Substitutions in a minibinder against a MmcQ/YjbR family protein

The target was the MmcQ/YjbR family DNA-binding protein from Euryhalocaulis.

Target sequence: MTLDEFNAACGALQATDLTHPFGPETFIWKVGGKMFAGGSQPAGQGFAKVSFKVPDDTFEILTQEDGVIPAPYMARAKWIQVATADGMANDAIADYLAFSHKTYAAKLTRAKRAELGLD

Starting binder sequence: MSEEIRKERRAVESIREVLFGNPPPRTYEDTIRKFYRYVESLIRDVAERLKNGDEDLEELARRLRRLLEQRDVLKDILEDAEEDD

A model of the two together, with the target as the first chain:
Amino acid sequence: MTLDEFNAACGALQATDLTHPFGPETFIWKVGGKMFAGGSQPAGQGFAKVSFKVPDDTFEILTQEDGVIPAPYMARAKWIQVATADGMANDAIADYLAFSHKTYAAKLTRAKRAELGLD
Amino acid sequence: MSEEIRKERRAVESIREVLFGNPPPRTYEDTIRKFYRYVESLIRDVAERLKNGDEDLEELARRLRRLLEQRDVLKDILEDAEEDD
């Protein structure tokens, strides 16, 4: 998945915001102020390393695959990182991004979800 | 000033490698907690400079905003790690 494809997939989800707290090459996507995905493009590469939350049983299966590792900072929370260009198909990444987004949107207060049109 | 900025830049580069770079050290949670505390100390320092009016107010405000954004992301990471414990 390219960085542009990653950003398009995250931006298509409802009530999302993009920030760059660690520099212009890093991409932190939030829903209602909650981080649900992160991405970075390694120098000289045509793909992005992308990280997001997956279901617990899915985490155990996916991290056995080449090019998918436990996310370096979020393995206990069952985040994975797609660390290579061929680590995961783009449509699978988009489905897991939607799952991660839904999981963190559910952690927002009822008032915040109503404000953002999340339901 | 110049040395303080270079230290901050190196710290941001280090945390960027942990979050998005090559495989991190085995104790990446400890690295994130150390950086979180460092960011908090920088926030306190910049806030004090704003209160005292010692430097360019607009530049201090922009730096504070960025530090607060960094802290918020690090806090989310640390909170998610504890919730799944």

All structures and binding outcomes described here came from computation, not from experiment.

The first variant was R16→S/Y28→S/E69→Q. In the binder's first helix, R16 hydrogen-bonded to the backbone of target F22 and lay against target T26. Loop residue Y28 rested on target Y73, and E69, in the third helix, grazed target P21. Computed binding was essentially unchanged, so the starting design remained the parent sequence. The serines gave up nearly all the old contacts, while Q69 settled against target T19 and P21. The gains may have offset the losses, or none of these contacts mattered much.

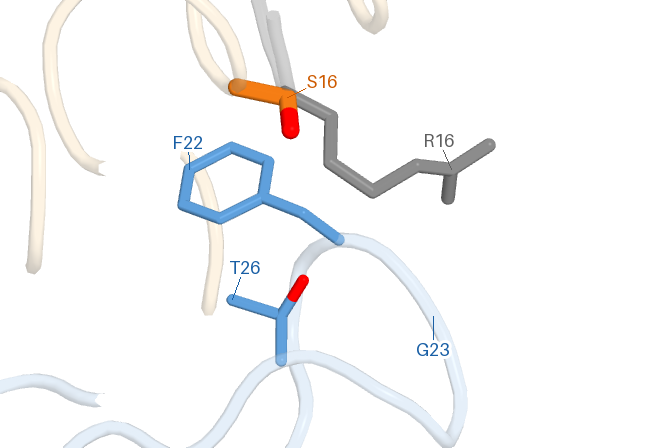
Binder R16→S with target F22, G23 and T26, showing the old side chain in gray, the new one in orange and the target residues in blue. In every panel, a dashed line is a polar contact in that particular model; the text counts only contacts that most of the models share.

Next came F20→W/D85→S. Binder F20, near the end of the first helix, sat on target strand residues T26, I28, G39 and S40, and the terminal D85 just reached target R76. The variant was predicted to bind more tightly and became the parent sequence. W20 kept the phenylalanine's partners, added target G38 and K49, and hydrogen-bonded to K49 through its backbone. Binder L19 gained a backbone hydrogen bond to target Q81, whereas S85 made no lasting contact. Glycines leave room on a strand surface, and the broad indole probably covered it better, although the tryptophan was not tested alone.

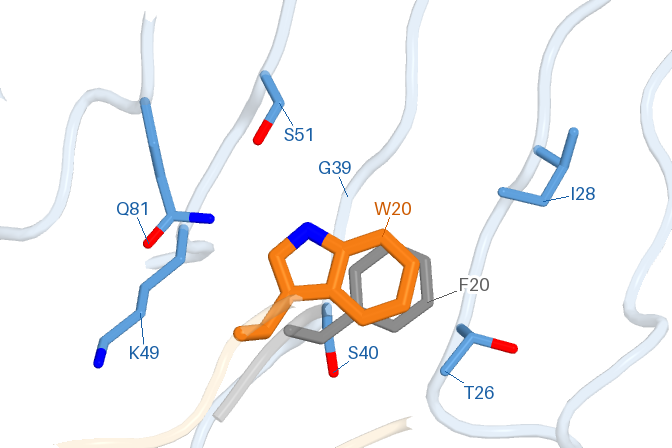
Binder F20→W among target T26, I28, G39, S40, K49, S51 and Q81.

V18→M/I32→N changed a first-helix valine that brushed target P72 and a second-helix isoleucine that leaned on target Y73. Computed binding went down sharply, and the pair was dropped. The binder could not be placed reliably, so there were no new contacts to read. A polar asparagine would plausibly be a poor replacement for isoleucine against a tyrosine ring, but the longer methionine may also have contributed.

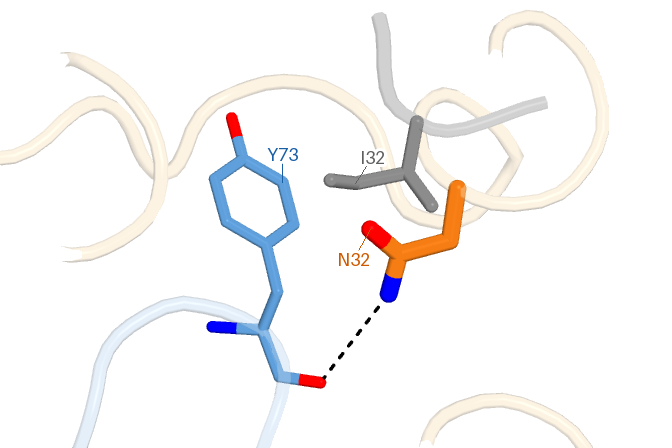
Binder I32→N beside target Y73.

In E29→L/R66→P, the second-helix glutamate had been lying against target Y73, and the third-helix arginine had made glancing contact with target P21. These substitutions were predicted to weaken binding and were not kept. The modelled complex was too uncertain to interpret. Proline was the natural suspect, since it lacks the amide hydrogen that a helix needs, though its effect could not be separated from the leucine's.

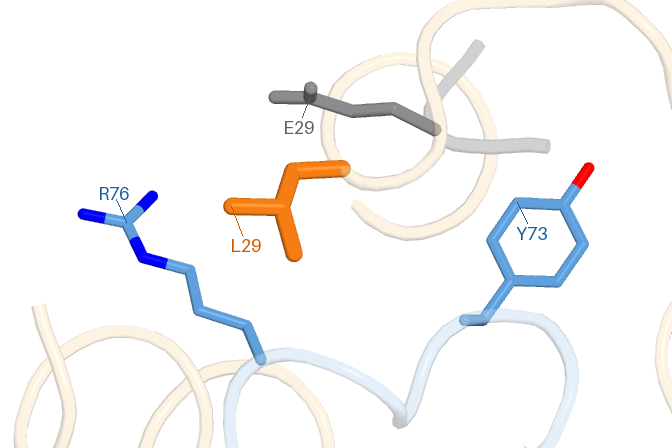
Binder E29→L with target Y73 and R76.

W20→D/E29→L paired that same leucine, at the position beside target Y73, with replacement of the tryptophan that covered the target's strands around I28 and G39. This variant was expected to be a far weaker binder, and the parent sequence stood. No dependable bound arrangement emerged. Aspartate would remove a broad ring and put a charge against a largely nonpolar patch, which likely explained why the fall exceeded that of the previous leucine-bearing variant.

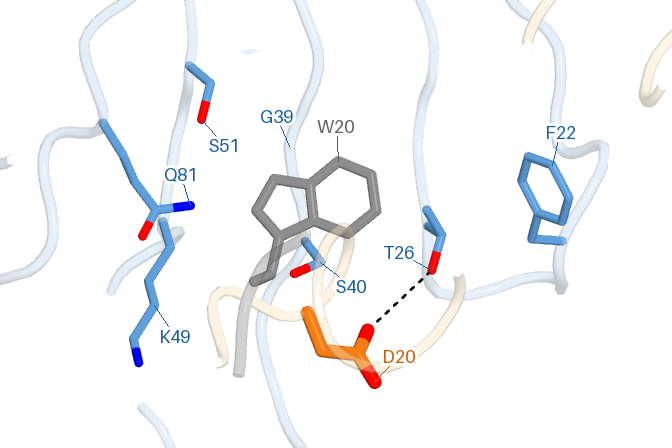
Binder W20→D with target F22, T26, G39, S40, K49, S51 and Q81.

R33→K altered a second-helix residue at the very edge of target Y73. Computed binding held level, and the arginine was retained. The lysine made no persistent contact with the target. Exchanging one long cation for another at the rim of the interface apparently changed little.

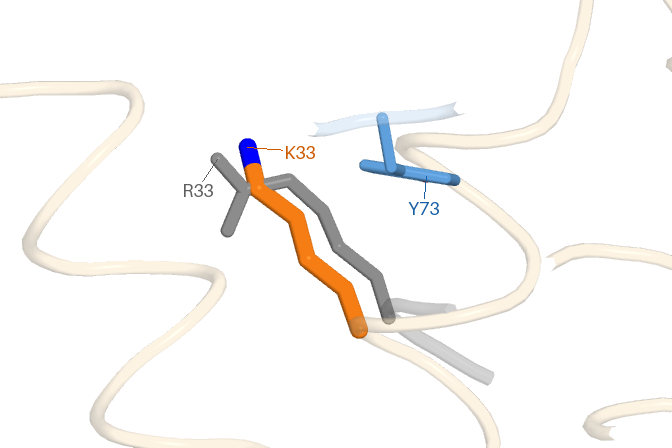
Binder R33→K near target Y73.

Y28→R/I32→R replaced the binder's loop tyrosine, by now against target P72 and Y73, and the isoleucine that also touched Y73. The variant was predicted to bind much more weakly and was set aside. Its position on the target was unresolved. Arginine can stack on an aromatic ring, but two more positive charges near binder R33 may have disrupted a compact hydrophobic cluster. Y28 had been lost without evident cost in the first variant, while both variants lacking I32 fared badly, so suspicion fell mainly on position 32.

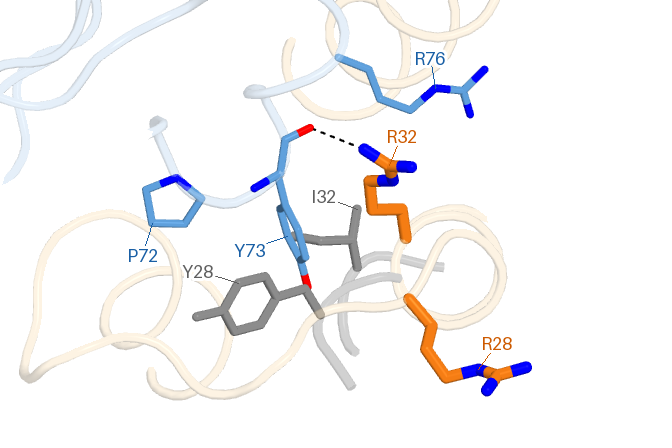
Binder I32→R and Y28→R with target P72, Y73 and R76.

L19→H/E29→K/I77→V involved all three binder helices. The backbone of L19 bonded to target Q81, E29 lay on target Y73, and I77 touched target Y73 and M74. Computed binding fell steeply, leaving the parent sequence in place. Without a trustworthy complex, the cause stayed open. Valine may have loosened the packing on that target loop, histidine made a hydrophobic position more polar, and lysine reversed a nearby charge.

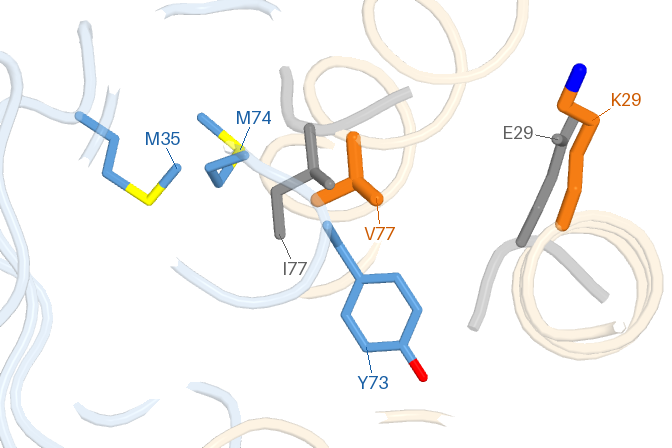
Binder I77→V and E29→K with target M35, Y73 and M74.

The next variant was G21→R/R66→I/L74→F. Binder G21 ended the first helix just within reach of target K49, R66 skimmed target P21, and L74, in the third helix, rested on target F22. Weaker binding was predicted, and none of the three was carried forward. The model offered no reliable contacts to explain it. Glycine at a helix end often adopts a conformation that other residues find costly, and phenylalanine might have crowded target F22, but both ideas were conjecture.

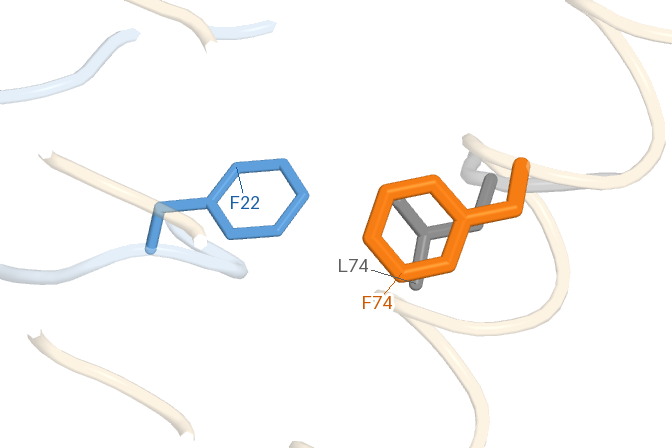
Binder L74→F beside target F22.

L19→Y/W20→Q/R66→V changed the leucine whose backbone bonded to target Q81, the tryptophan on the target's strands, and the arginine bordering target P21. The result was expected to be a much weaker binder and was discarded. It had no well-defined binding mode. Glutamine is neutral, so the resemblance to the aspartate variant suggested that losing the aromatic surface at position 20 was costly even without a new charge. Both variants, however, carried other substitutions.

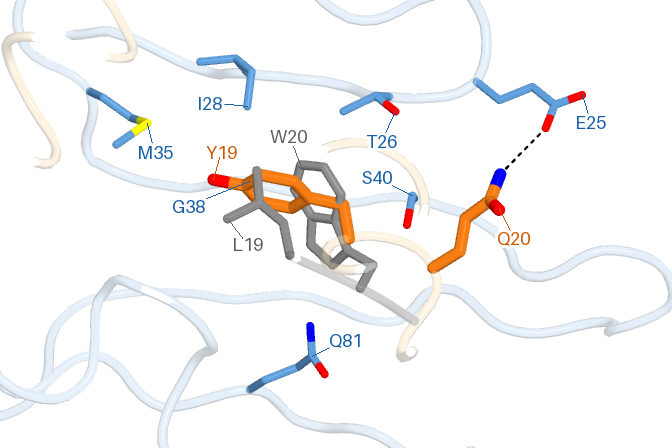
Binder W20→Q and L19→Y with target E25, T26, I28, M35, G38, S40 and Q81.

E69→D shortened a third-helix side chain that lightly touched target T19 and P21. Predicted binding stayed about the same, and the parent sequence kept its glutamate. Yet D69 packed against both residues, hydrogen-bonded to target T19 and formed a salt bridge with target K30. Polar contacts at the edge of an interface must compete with water, and these may only have repaid the cost of displacing it.

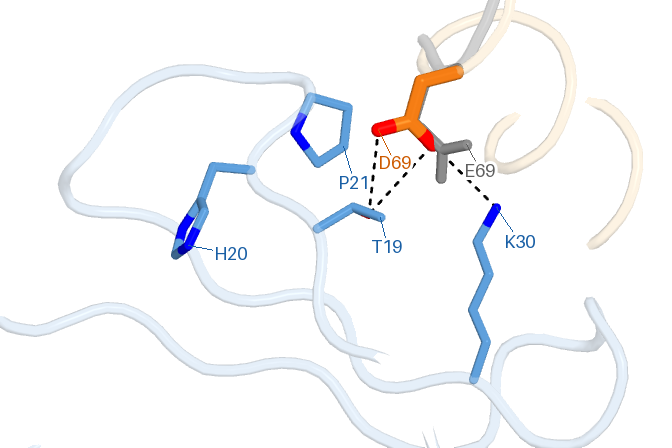
Binder E69→D with target T19, H20, P21 and K30.

V12→A trimmed a first-helix residue that sat against target F22. Computed binding went up by a large margin, and this variant became the parent sequence. A12 still touched F22, but contacts shifted elsewhere. Binder L19, T27 and T31 came onto target Y73 as Y28 left it, and binder R16 eased away from target F22 and T26. Here the credit belonged to a single substitution. Alanine favors a helix more than valine does, and its smaller size probably let the binder seat itself differently around F22 and close in on Y73.

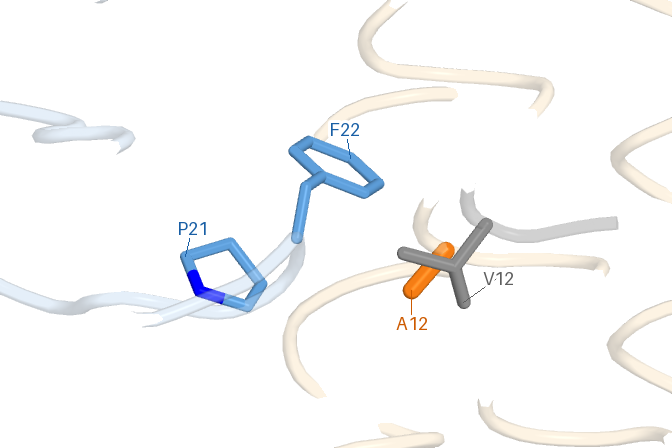
Binder V12→A with target P21 and F22.

R66→T/E69→Q/D84→A lay entirely in the third helix. In the new parent sequence, R66 touched target P21 and hydrogen-bonded to its backbone, E69 lay against target T19, and D84 contacted target A77 and formed a salt bridge with target K53. Together the substitutions were predicted to strengthen binding, and all three were adopted. T66 stayed on target P21, Q69 covered both T19 and P21, and A84 rested against target R76. A hydrogen bond and a salt bridge had gone, so neutral packing may have suited these edges better than charged groups did. No one substitution could be credited, and Q69 had earlier appeared in a variant that made no difference.

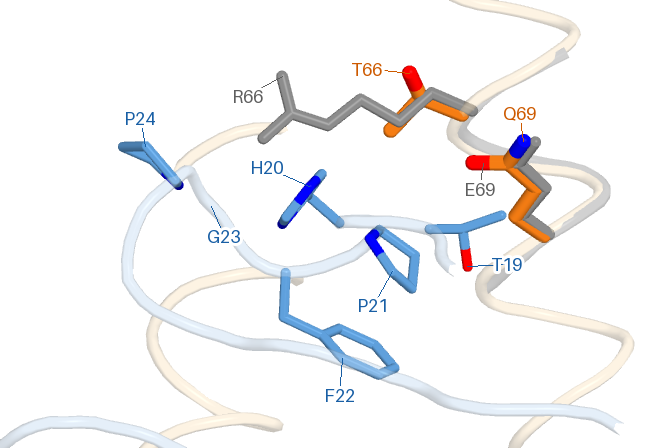
Binder E69→Q and R66→T along target T19, H20, P21, F22, G23 and P24.

In L19→Q/E29→K/T31→D, the leucine and the second-helix threonine had both flanked target Y73. The leucine's backbone also bonded to target Q81, and the glutamate had only a faint contact with target R76. A large drop in computed binding followed, and the variant was rejected. No credible complex was obtained. Glutamine and aspartate probably made the surroundings of the target tyrosine too polar, although the lysine had also been present in an earlier steep decline.

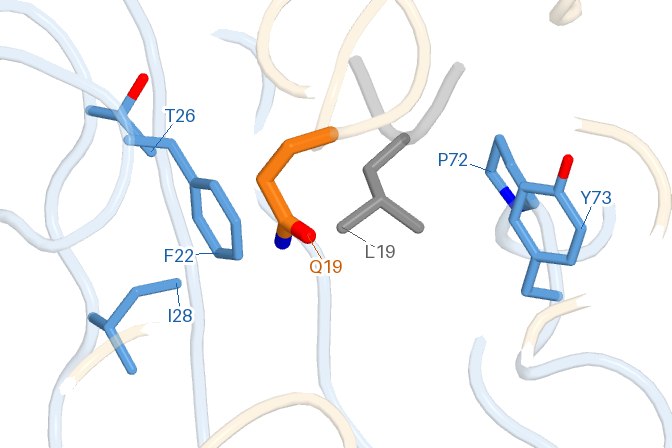
Binder L19→Q with target F22, T26, I28, P72 and Y73.

R16→W/V18→F/T31→I put hydrophobic bulk at three binder positions. R16 was loosely touching target F22, T26 and S40, while V18 and T31 both bore on target Y73. This variant was predicted to bind far more weakly than the parent sequence, which was kept. Its placement was too doubtful to reveal a cause. The new side chains may have overfilled an interface that already fitted closely.

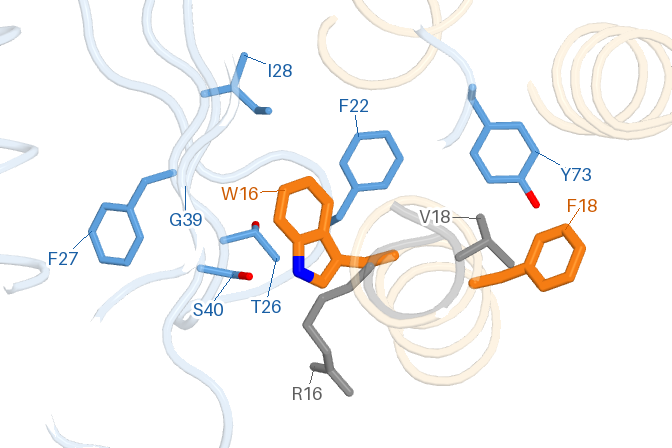
Binder R16→W and V18→F with target F22, T26, F27, I28, G39, S40 and Y73.

P24→L/T31→E changed a binder loop proline on the fringe of target Y73 and the threonine lying against that same residue. Computed binding went down, and neither substitution was retained. L24 found no stable partner, and although E31 still touched target Y73, binder L19 no longer did. The added charge may have disturbed the packing around the ring, or losing the proline may have loosened the loop.

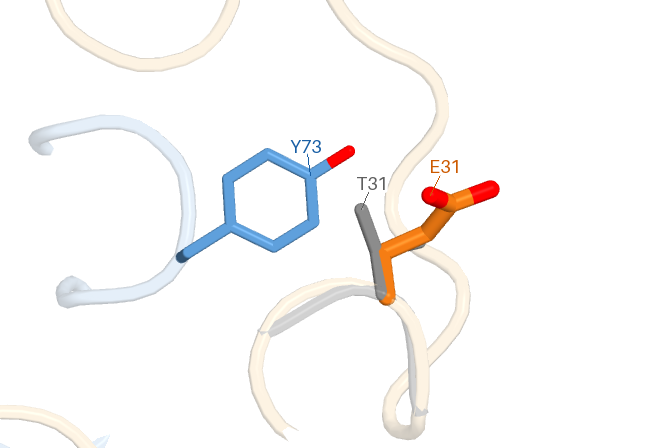
Binder T31→E beside target Y73.

The best design overall carried V12→A/F20→W/R66→T/E69→Q/D84→A/D85→S. It was predicted to bind far more tightly than the starting design, and its interface was modelled with confidence.

Final binder sequence: MSEEIRKERRAAESIREVLWGNPPPRTYEDTIRKFYRYVESLIRDVAERLKNGDEDLEELARRLRTLLQQRDVLKDILEDAEEAS

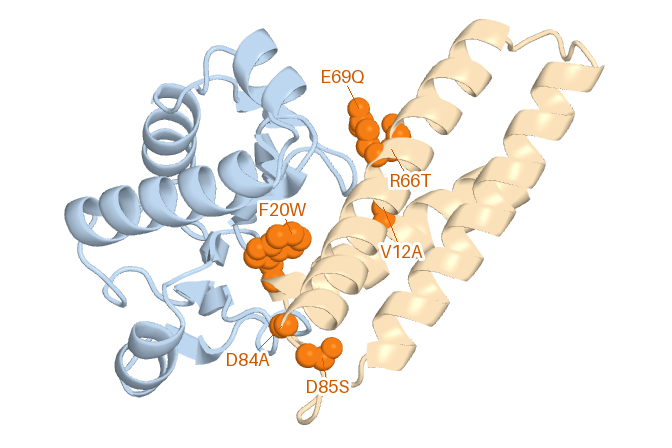
The whole final complex, with the target in pale blue, the binder in pale orange and the side chains that differ from the start as orange spheres.

The predictions favored a binder that fitted three features of this target. The strand surface around target I28, G38 and G39 suited a broad aromatic side chain, best supplied by binder W20, which in the final model also hydrogen-bonded to target S51 and, through its backbone, K49. Target F22 suited a small alanine at binder position 12, alongside I15, Q70 and V73. Target Y73 suited a cradle of modest, uncharged side chains, provided by binder V18, L19, T27, T31 and I32.

Along the binder's third helix, the predictions favored neutral T66, Q69 and A84 as a set, with I77 against target M35 and M74. Binder D76, E79, D80 and E83 made polar contacts with target M35, K34, Y104 and K107, respectively, but were never varied. The things to avoid, judged from variants with several substitutions each, were polar replacements for W20, new charge or bulk around target Y73, and proline within the third helix. An extra hydrogen bond and salt bridge at the rim were not enough to raise computed binding.